# A nanobody against a Bacteroidia restriction endonuclease

The target is a restriction endonuclease from Bacteroidia.

Target sequence: MGKNQLMGEEDLHYLGIKVVYKDLIDRGYEVLNVRKEMDIDPQILARYNGELLFIVVRTATYPNMGVLTPRVAARVKHHAAKHKAICYFASVGIANADGETDEEMGKPVVNGEYYINYKGLLPFPH

Starting nanobody, numbered sequentially rather than by an antibody scheme: QVQLQESGGGLVQPGGSLRLSCAASGFTLSNSGMSWVRQAPGEGREWVSDIIVAVGVTFYADSVKGRFTIARDNVKNTLYLLMDSLKSDDTAVYYCAREDLSATGGISSAYDHWGQGTQVTVSS

Structure prediction before any mutation:
């Protein structure tokens, strides 16, 4: 039961969502809904200061960060406009804290130790 | 004072079912992220399942997907783990744990409080 498996895309997605969720709660946001499915956006619906927020979360392994593609941004903006919501992007990076090389740091494992790189919500690009 | 007390463990045959409970006191369950974590003899701790209690969104380790269900009862302030189709590999002490809400850019212990654990033994 303690075998270390490399984190797959779904594992990274879940971890990234949790990182962003915890930060939102700590900052006083009201989280209204969370979607964990890989093919559904936004991941988090929140309210802050009376504003409805659509938050897209993307997660990658060190040295990369999650990226928001123009196609996803356009689709989510269109959806948000119907609900008068503001769009934000949360970019998360995960490293294996037990890795001693760049290659090892880019291979986080399930139940491992992690370095988390997350700098808060970013506006959608124009 | 925050306390977590697990119960419902025991001896079960392969293919059997158990329901674990975690009674929480000293905090409101619905304001927390909660997890089940297990530890087999001589092994490290293995994450099993999470729930974002406020919205009821659940996450599962691959080893238990489709067999285990995490749930909560906010009125009783109690977390559950429904375990079906149990296998010998599921033998472990099962802990409920409250997630630390400090979100930082570093790796840290994810949990600030742990229960004492309940033993689940699946006879081979």

All structures and outcomes here are computed predictions, not measurements, and real binding may differ.

## The first half of CDR3

The first round makes the change A103G in the binder's CDR3 loop, and the variant is predicted to bind worse than the starting design. Neither version can be placed reliably on the target, so no contact explains the result. Glycine removes a methyl group and frees the backbone, which may make the loop harder to order. The starting design remains the parent sequence, the best so far and the basis for the next change.

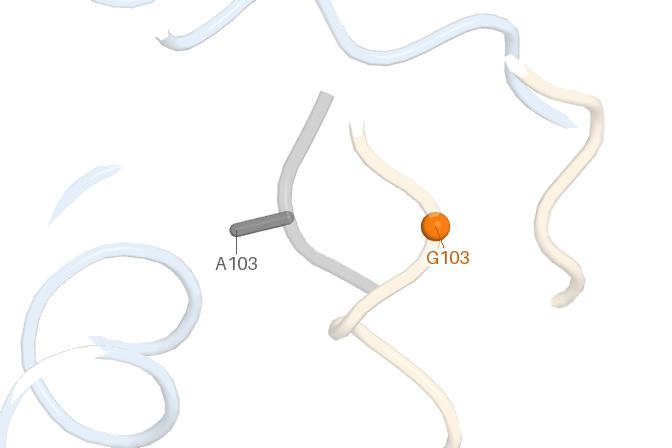
A103G, with the old binder laid onto the new pose and no target residue near enough to draw; close-ups show the old side chain in gray, the new one in orange and target residues in blue. These views use one predicted model apiece and draw its polar contacts as dashes; the text counts only contacts that most of the models share.

Round two, D100S in the same loop, also gives worse predicted binding. Serine keeps a small polar side chain but gives up the negative charge. With no trustworthy pose before or after, it is unclear whether that charge matters to the target or to the loop itself.

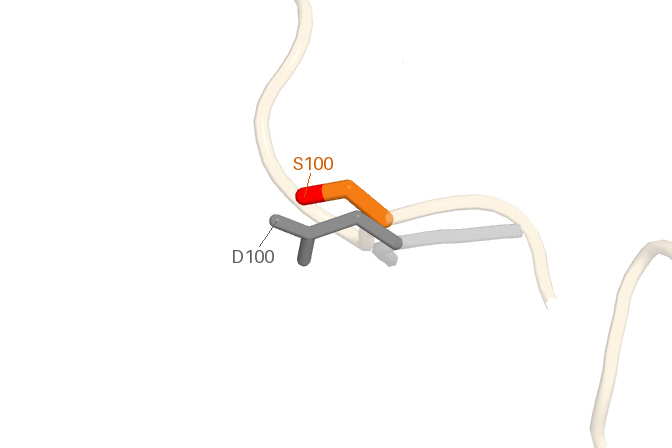
D100S in the binder, with no target residue near enough to draw.

In round three, L101W is predicted to bind worse than the parent sequence. Tryptophan offers more nonpolar surface than leucine, but its broad, rigid ring needs a matching space. The binder's placement stays uncertain, and there is no sign that the ring finds one.

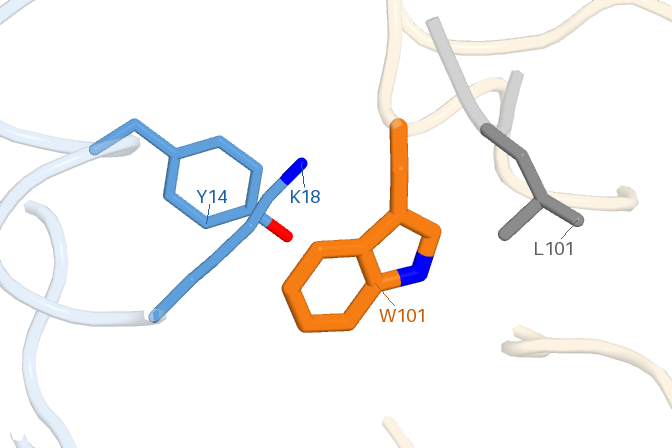
L101W beside target Y14 and K18, with the old binder laid onto the new pose.

Round four returns to position 100 with D100Y, and predicted binding is again worse. There are still no dependable contacts to compare. Since both a small and a large neutral residue fall short of aspartate, size alone is an unlikely explanation.

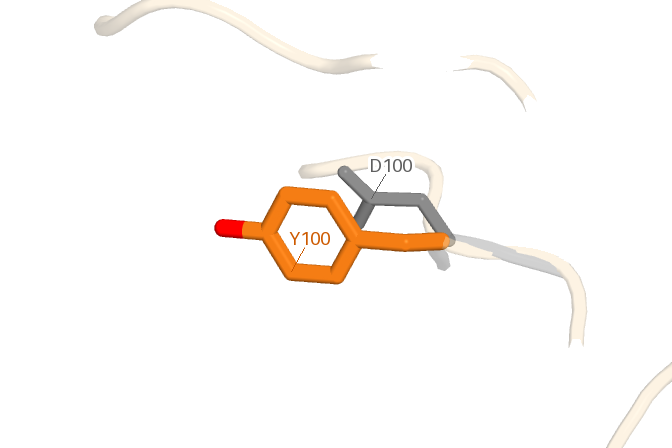
D100Y, with the old binder laid onto the new pose and no target residue within drawing distance.

With A103W, in round five, the binder is expected to bind worse. As with glycine at this position, no clear binding mode emerges. Alanine is preferred to both extremes of size, for reasons the structures do not reveal.

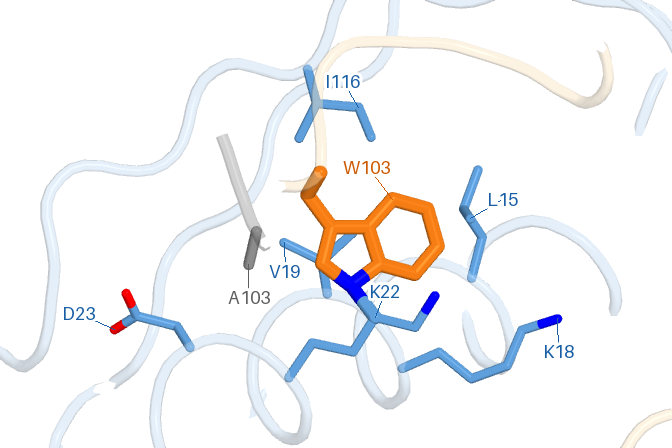
A103W among target L15, K18, V19, K22, D23 and I116.

Round six tries L101E, which is predicted to bind worse. A carboxylate replaces a hydrocarbon branch, and the complex remains poorly defined. Taken with the tryptophan result, this tentatively suggests that the position suits a nonpolar side chain of moderate size.

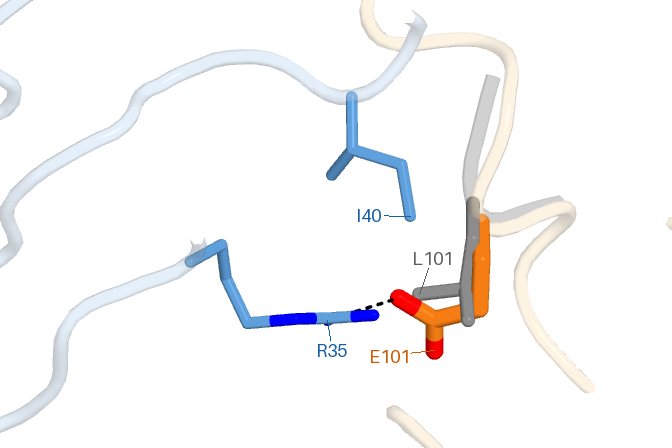
L101E near target R35 and I40, with the old binder laid onto the new pose.

## The two ends of CDR2

Round seven moves to the binder's CDR2 with D50L, and the prediction is for worse binding. Leucine branches much as aspartate does, but its side chain can form neither hydrogen bonds nor salt bridges. That loss may matter, although neither version docks convincingly enough to show it.

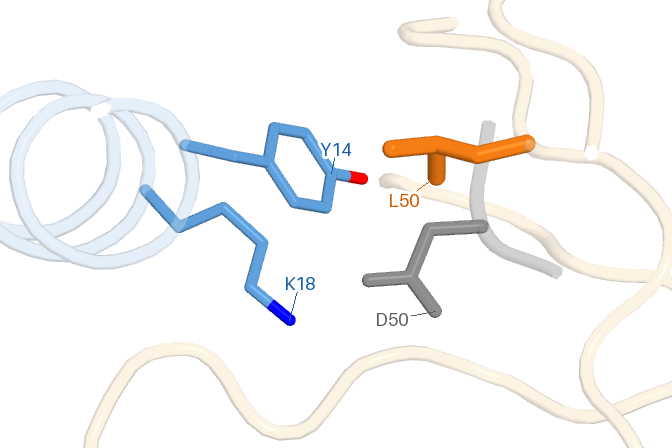
D50L beside target Y14 and K18.

T58W, in round eight, is likewise predicted to bind worse. It trades a small hydroxyl-bearing residue for a bulky aromatic one and leaves the pose unsettled, so the cause is unknown. The parent sequence is still the starting design.

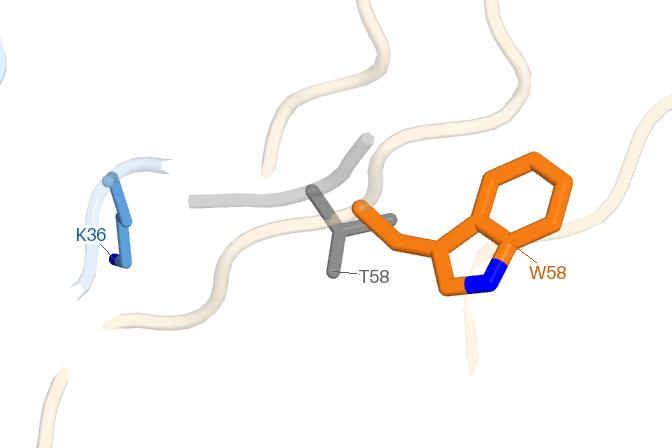
T58W beside target K36.

## CDR3 positions 106 and 108

Round nine introduces S108N, and the variant is predicted to bind far better. Where the serine version has no reliable placement, the asparagine version settles onto a defined site. Binder N108 hydrogen-bonds to E113, in a target loop, through both backbone and side-chain interactions.

Asparagine reaches farther than serine, and its amide is a good donor to a glutamate carboxylate. A reasonable inference is that this extra reach fixes CDR3 against the target loop, helping the rest of the binder find its position. S108N is carried forward into the parent sequence.

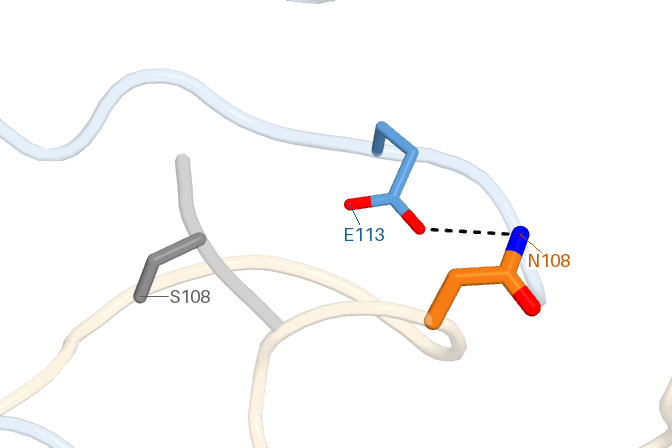
S108N beside target E113, with the old binder laid onto the new pose.

In round ten, G106L makes predicted binding far worse. In the parent sequence, binder G106 forms a backbone hydrogen bond to target E113; with leucine, the binder no longer has a credible pose. Glycine can approach a partner closely and adopt backbone angles that are costly for other residues, and either property may be needed here. G106 stays.

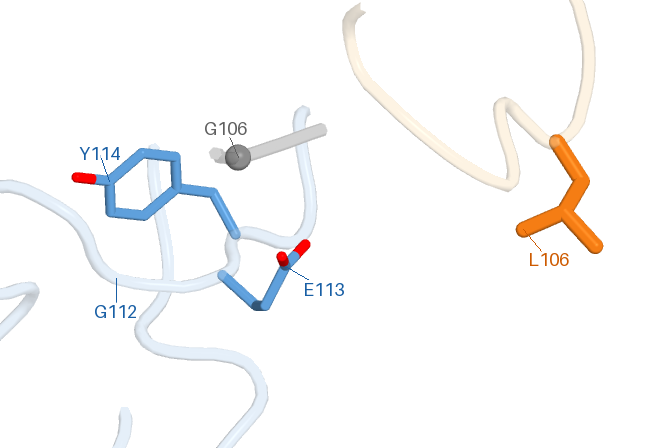
G106L laid onto the parent's pose, near target G112, E113 and Y114.

## CDR1 and the target helix

Round eleven makes the change G33A in CDR1, and the result is predicted to bind better. Binder G33 has no persistent contact with the target, whereas A33 just grazes Y21 on a target helix. Elsewhere, binder E99 gains packing against target K18.

So light a touch may not account for the whole improvement. The methyl group could fill a small gap, or alanine could stiffen the backbone and help seat neighboring CDR3. G33A joins S108N in the parent sequence.

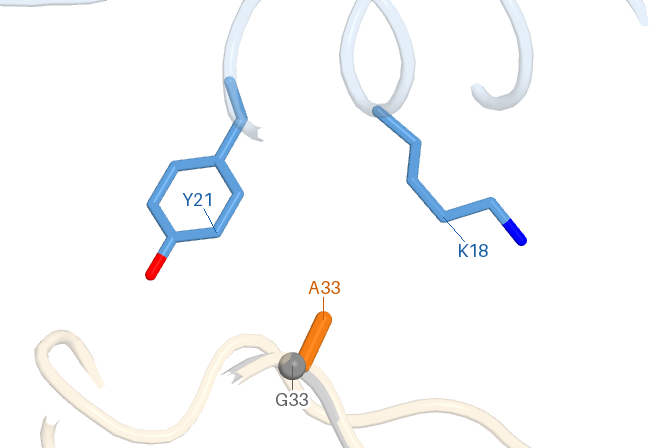
G33A beside target K18 and Y21.

## Along CDR3, between the target's loop and helix

I107R, the change in round twelve, is predicted to bind worse. Binder I107 rests against target N111 and shares a main-chain hydrogen bond with target G112. Arginine reaches other target residues instead: it forms salt bridges with D98 and E113, hydrogen-bonds to the backbone of A97, and lies against A97 and Y115.

The pose shifts as well. Binder I52 gains packing with target K18, and binder L101 with target L15 and K18. However, binder W47 loses its backbone hydrogen bond to target N111, and target K22 loses both its salt bridge with binder E99 and its backbone hydrogen bond with binder D100. The new charge pairs apparently do not repay the disruption of the existing network, and isoleucine is retained.

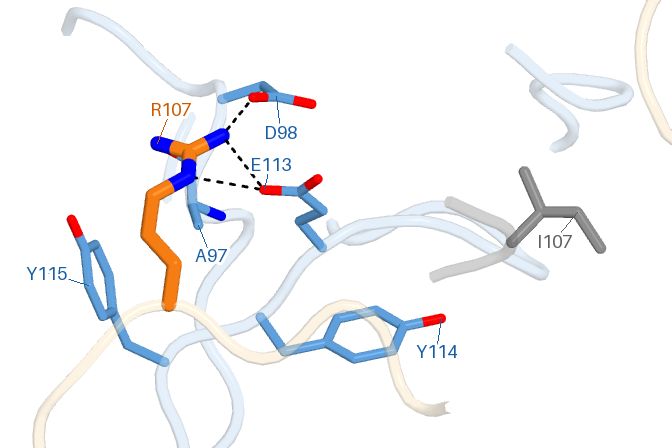
I107R with target A97, D98, E113, Y114 and Y115, the old binder laid onto the new pose.

Round thirteen, T104S, leaves predicted binding about the same. Serine sits against target I116 just as threonine does, suggesting that threonine's methyl group is dispensable. Binder S109 gains a backbone hydrogen bond to target E113, while binder D50 loses its hydrogen bond and packing with target Y14. These differences may offset each other, and the parent sequence keeps T104.

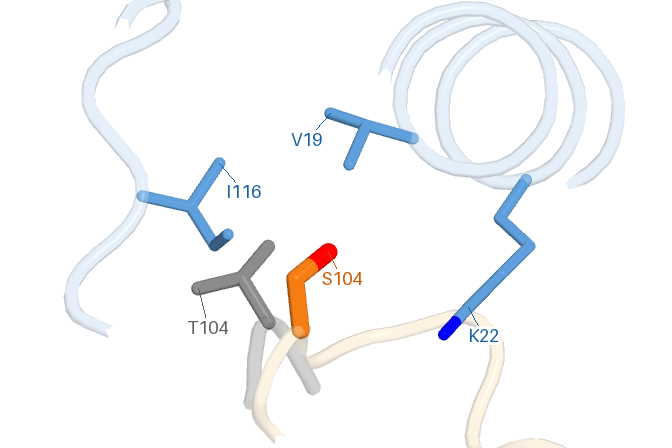
T104S near target V19, K22 and I116.

Round fourteen repeats G106L, now with A33 present, and the variant is again predicted to bind far worse. The defined pose disappears, along with the evidence for a backbone hydrogen bond from this position to target E113. Whatever alanine contributes in CDR1, it does not make leucine tolerable here.

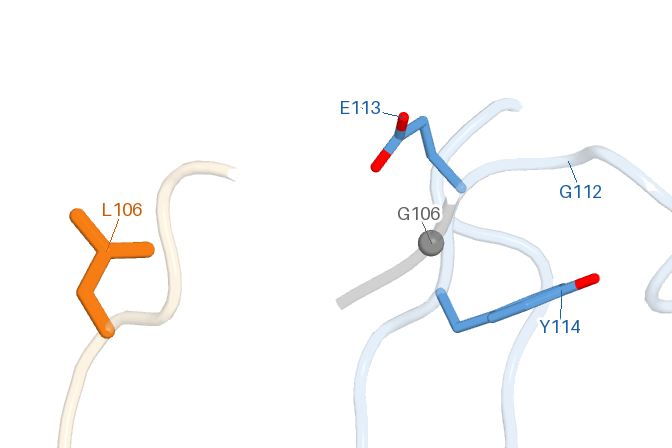
G106L in the A33 background, laid onto the parent's pose beside target G112, E113 and Y114.

In round fifteen, L101D is expected to bind far worse. Binder L101 nestles against K22, I25 and D26 of the target helix, but the aspartate variant cannot be placed with confidence. Leucine can cover the isoleucine and the hydrocarbon stem of the lysine. Aspartate offers little nonpolar surface and would bring a negative charge near target D26, costs that probably outweigh any attraction to K22. The earlier glutamate and tryptophan results agree with a preference for leucine's shape and chemistry.

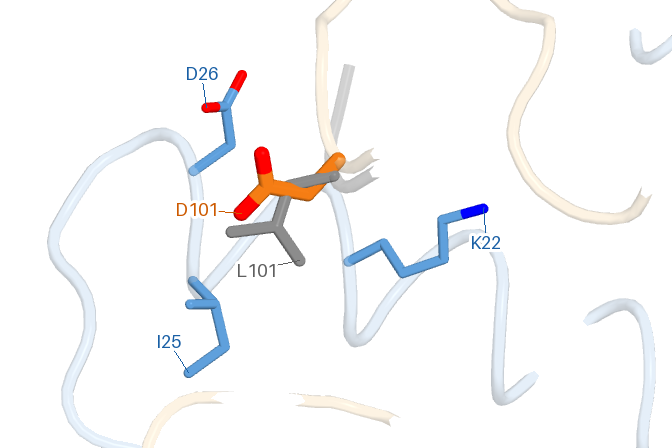
L101D laid onto the parent's pose, beside target K22, I25 and D26.

Round sixteen tests N108G, and predicted binding is far worse. The parent's N108 is hydrogen-bonded to target E113, while the glycine variant has no settled pose. Glycine could in principle keep a backbone bond, but it lacks the side-chain amide and loosens the loop. Because serine also leaves the binder unplaced, the asparagine side chain itself seems important.

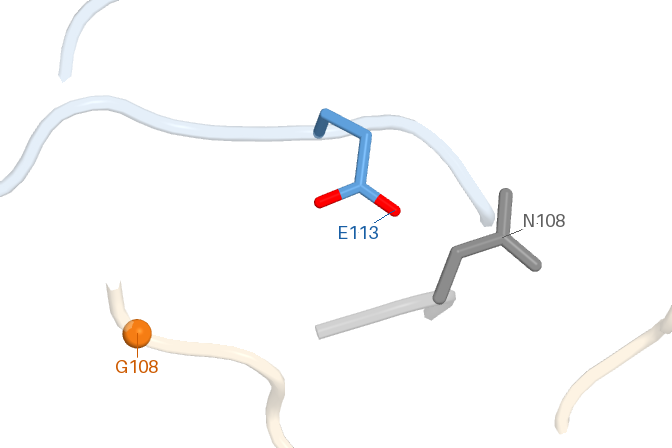
N108G laid onto the parent's pose, beside target E113.

With G106A, in round seventeen, the binder is predicted to bind far worse. A single methyl group is enough to unsettle the pose in which G106 hydrogen-bonds to target E113. Leucine's bulk is therefore unlikely to be the whole problem: the position appears to need either glycine's backbone geometry or the complete absence of a side chain.

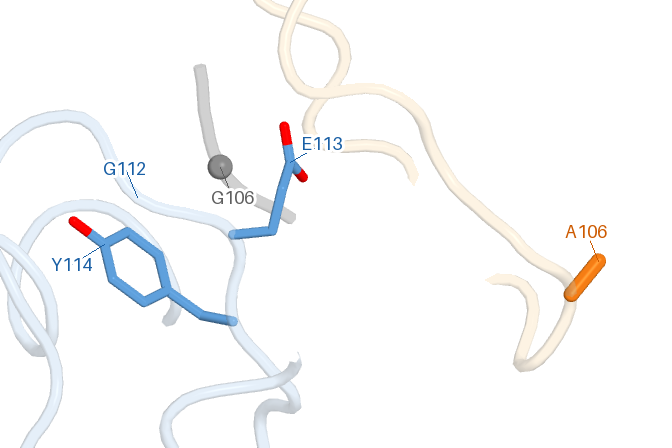
G106A laid onto the parent's pose, near target G112, E113 and Y114.

## The whole interface

The best design overall carries G33A and S108N. It is predicted to bind far better than the starting nanobody, with moderate confidence in the modelled interface.

Final sequence: QVQLQESGGGLVQPGGSLRLSCAASGFTLSNSAMSWVRQAPGEGREWVSDIIVAVGVTFYADSVKGRFTIARDNVKNTLYLLMDSLKSDDTAVYYCAREDLSATGGINSAYDHWGQGTQVTVSS

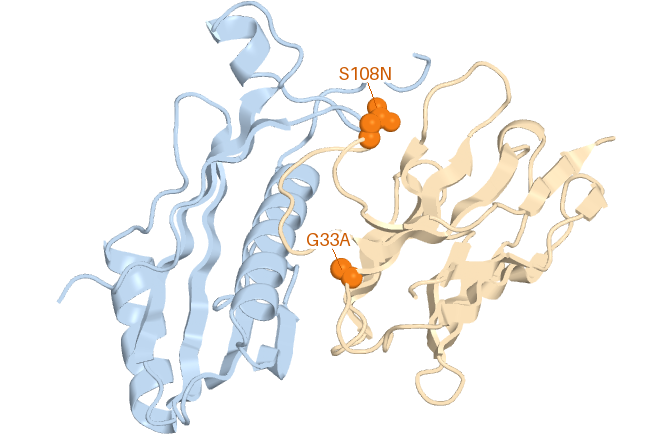
The final complex, with the target in pale blue, the binder in pale orange and the side chains from G33A and S108N as orange spheres.

The predictions favor a binder that meets the target's N111 to E113 loop with closely fitted hydrogen bonds. Binder G106, N108 and S109 converge on target E113, while I107 pairs with the backbone of target G112. The strongest preferences here are glycine at 106 and asparagine at 108, with isoleucine favored over arginine between them.

Along the target helix, the predictions favor a combination of acidic and nonpolar side chains. Binder D50 forms a salt bridge with target K18 and a hydrogen bond with Y14, which may explain why leucine is a poor substitute. Binder E99 pairs with target K18 and K22, and binder D100 and A103, both preferred to the replacements tried, make backbone hydrogen bonds to K22. Leucine suits position 101, alanine suits 33, and either threonine or serine serves at 104.

Nonpolar packing extends the modelled interface, although these binder positions are untested. W47 and F59 lie against target Y14, and I52, V55 and V57 gather around target V34.

The changes the predictions most disfavor are a side chain at binder position 106, loss of the amide at 108 and a negative charge at 101. Large aromatic residues at 58, 100, 101 and 103 also lower predicted binding, at least in the starting background, and a new salt bridge appears to be a poor trade when it displaces the binder from its established contacts.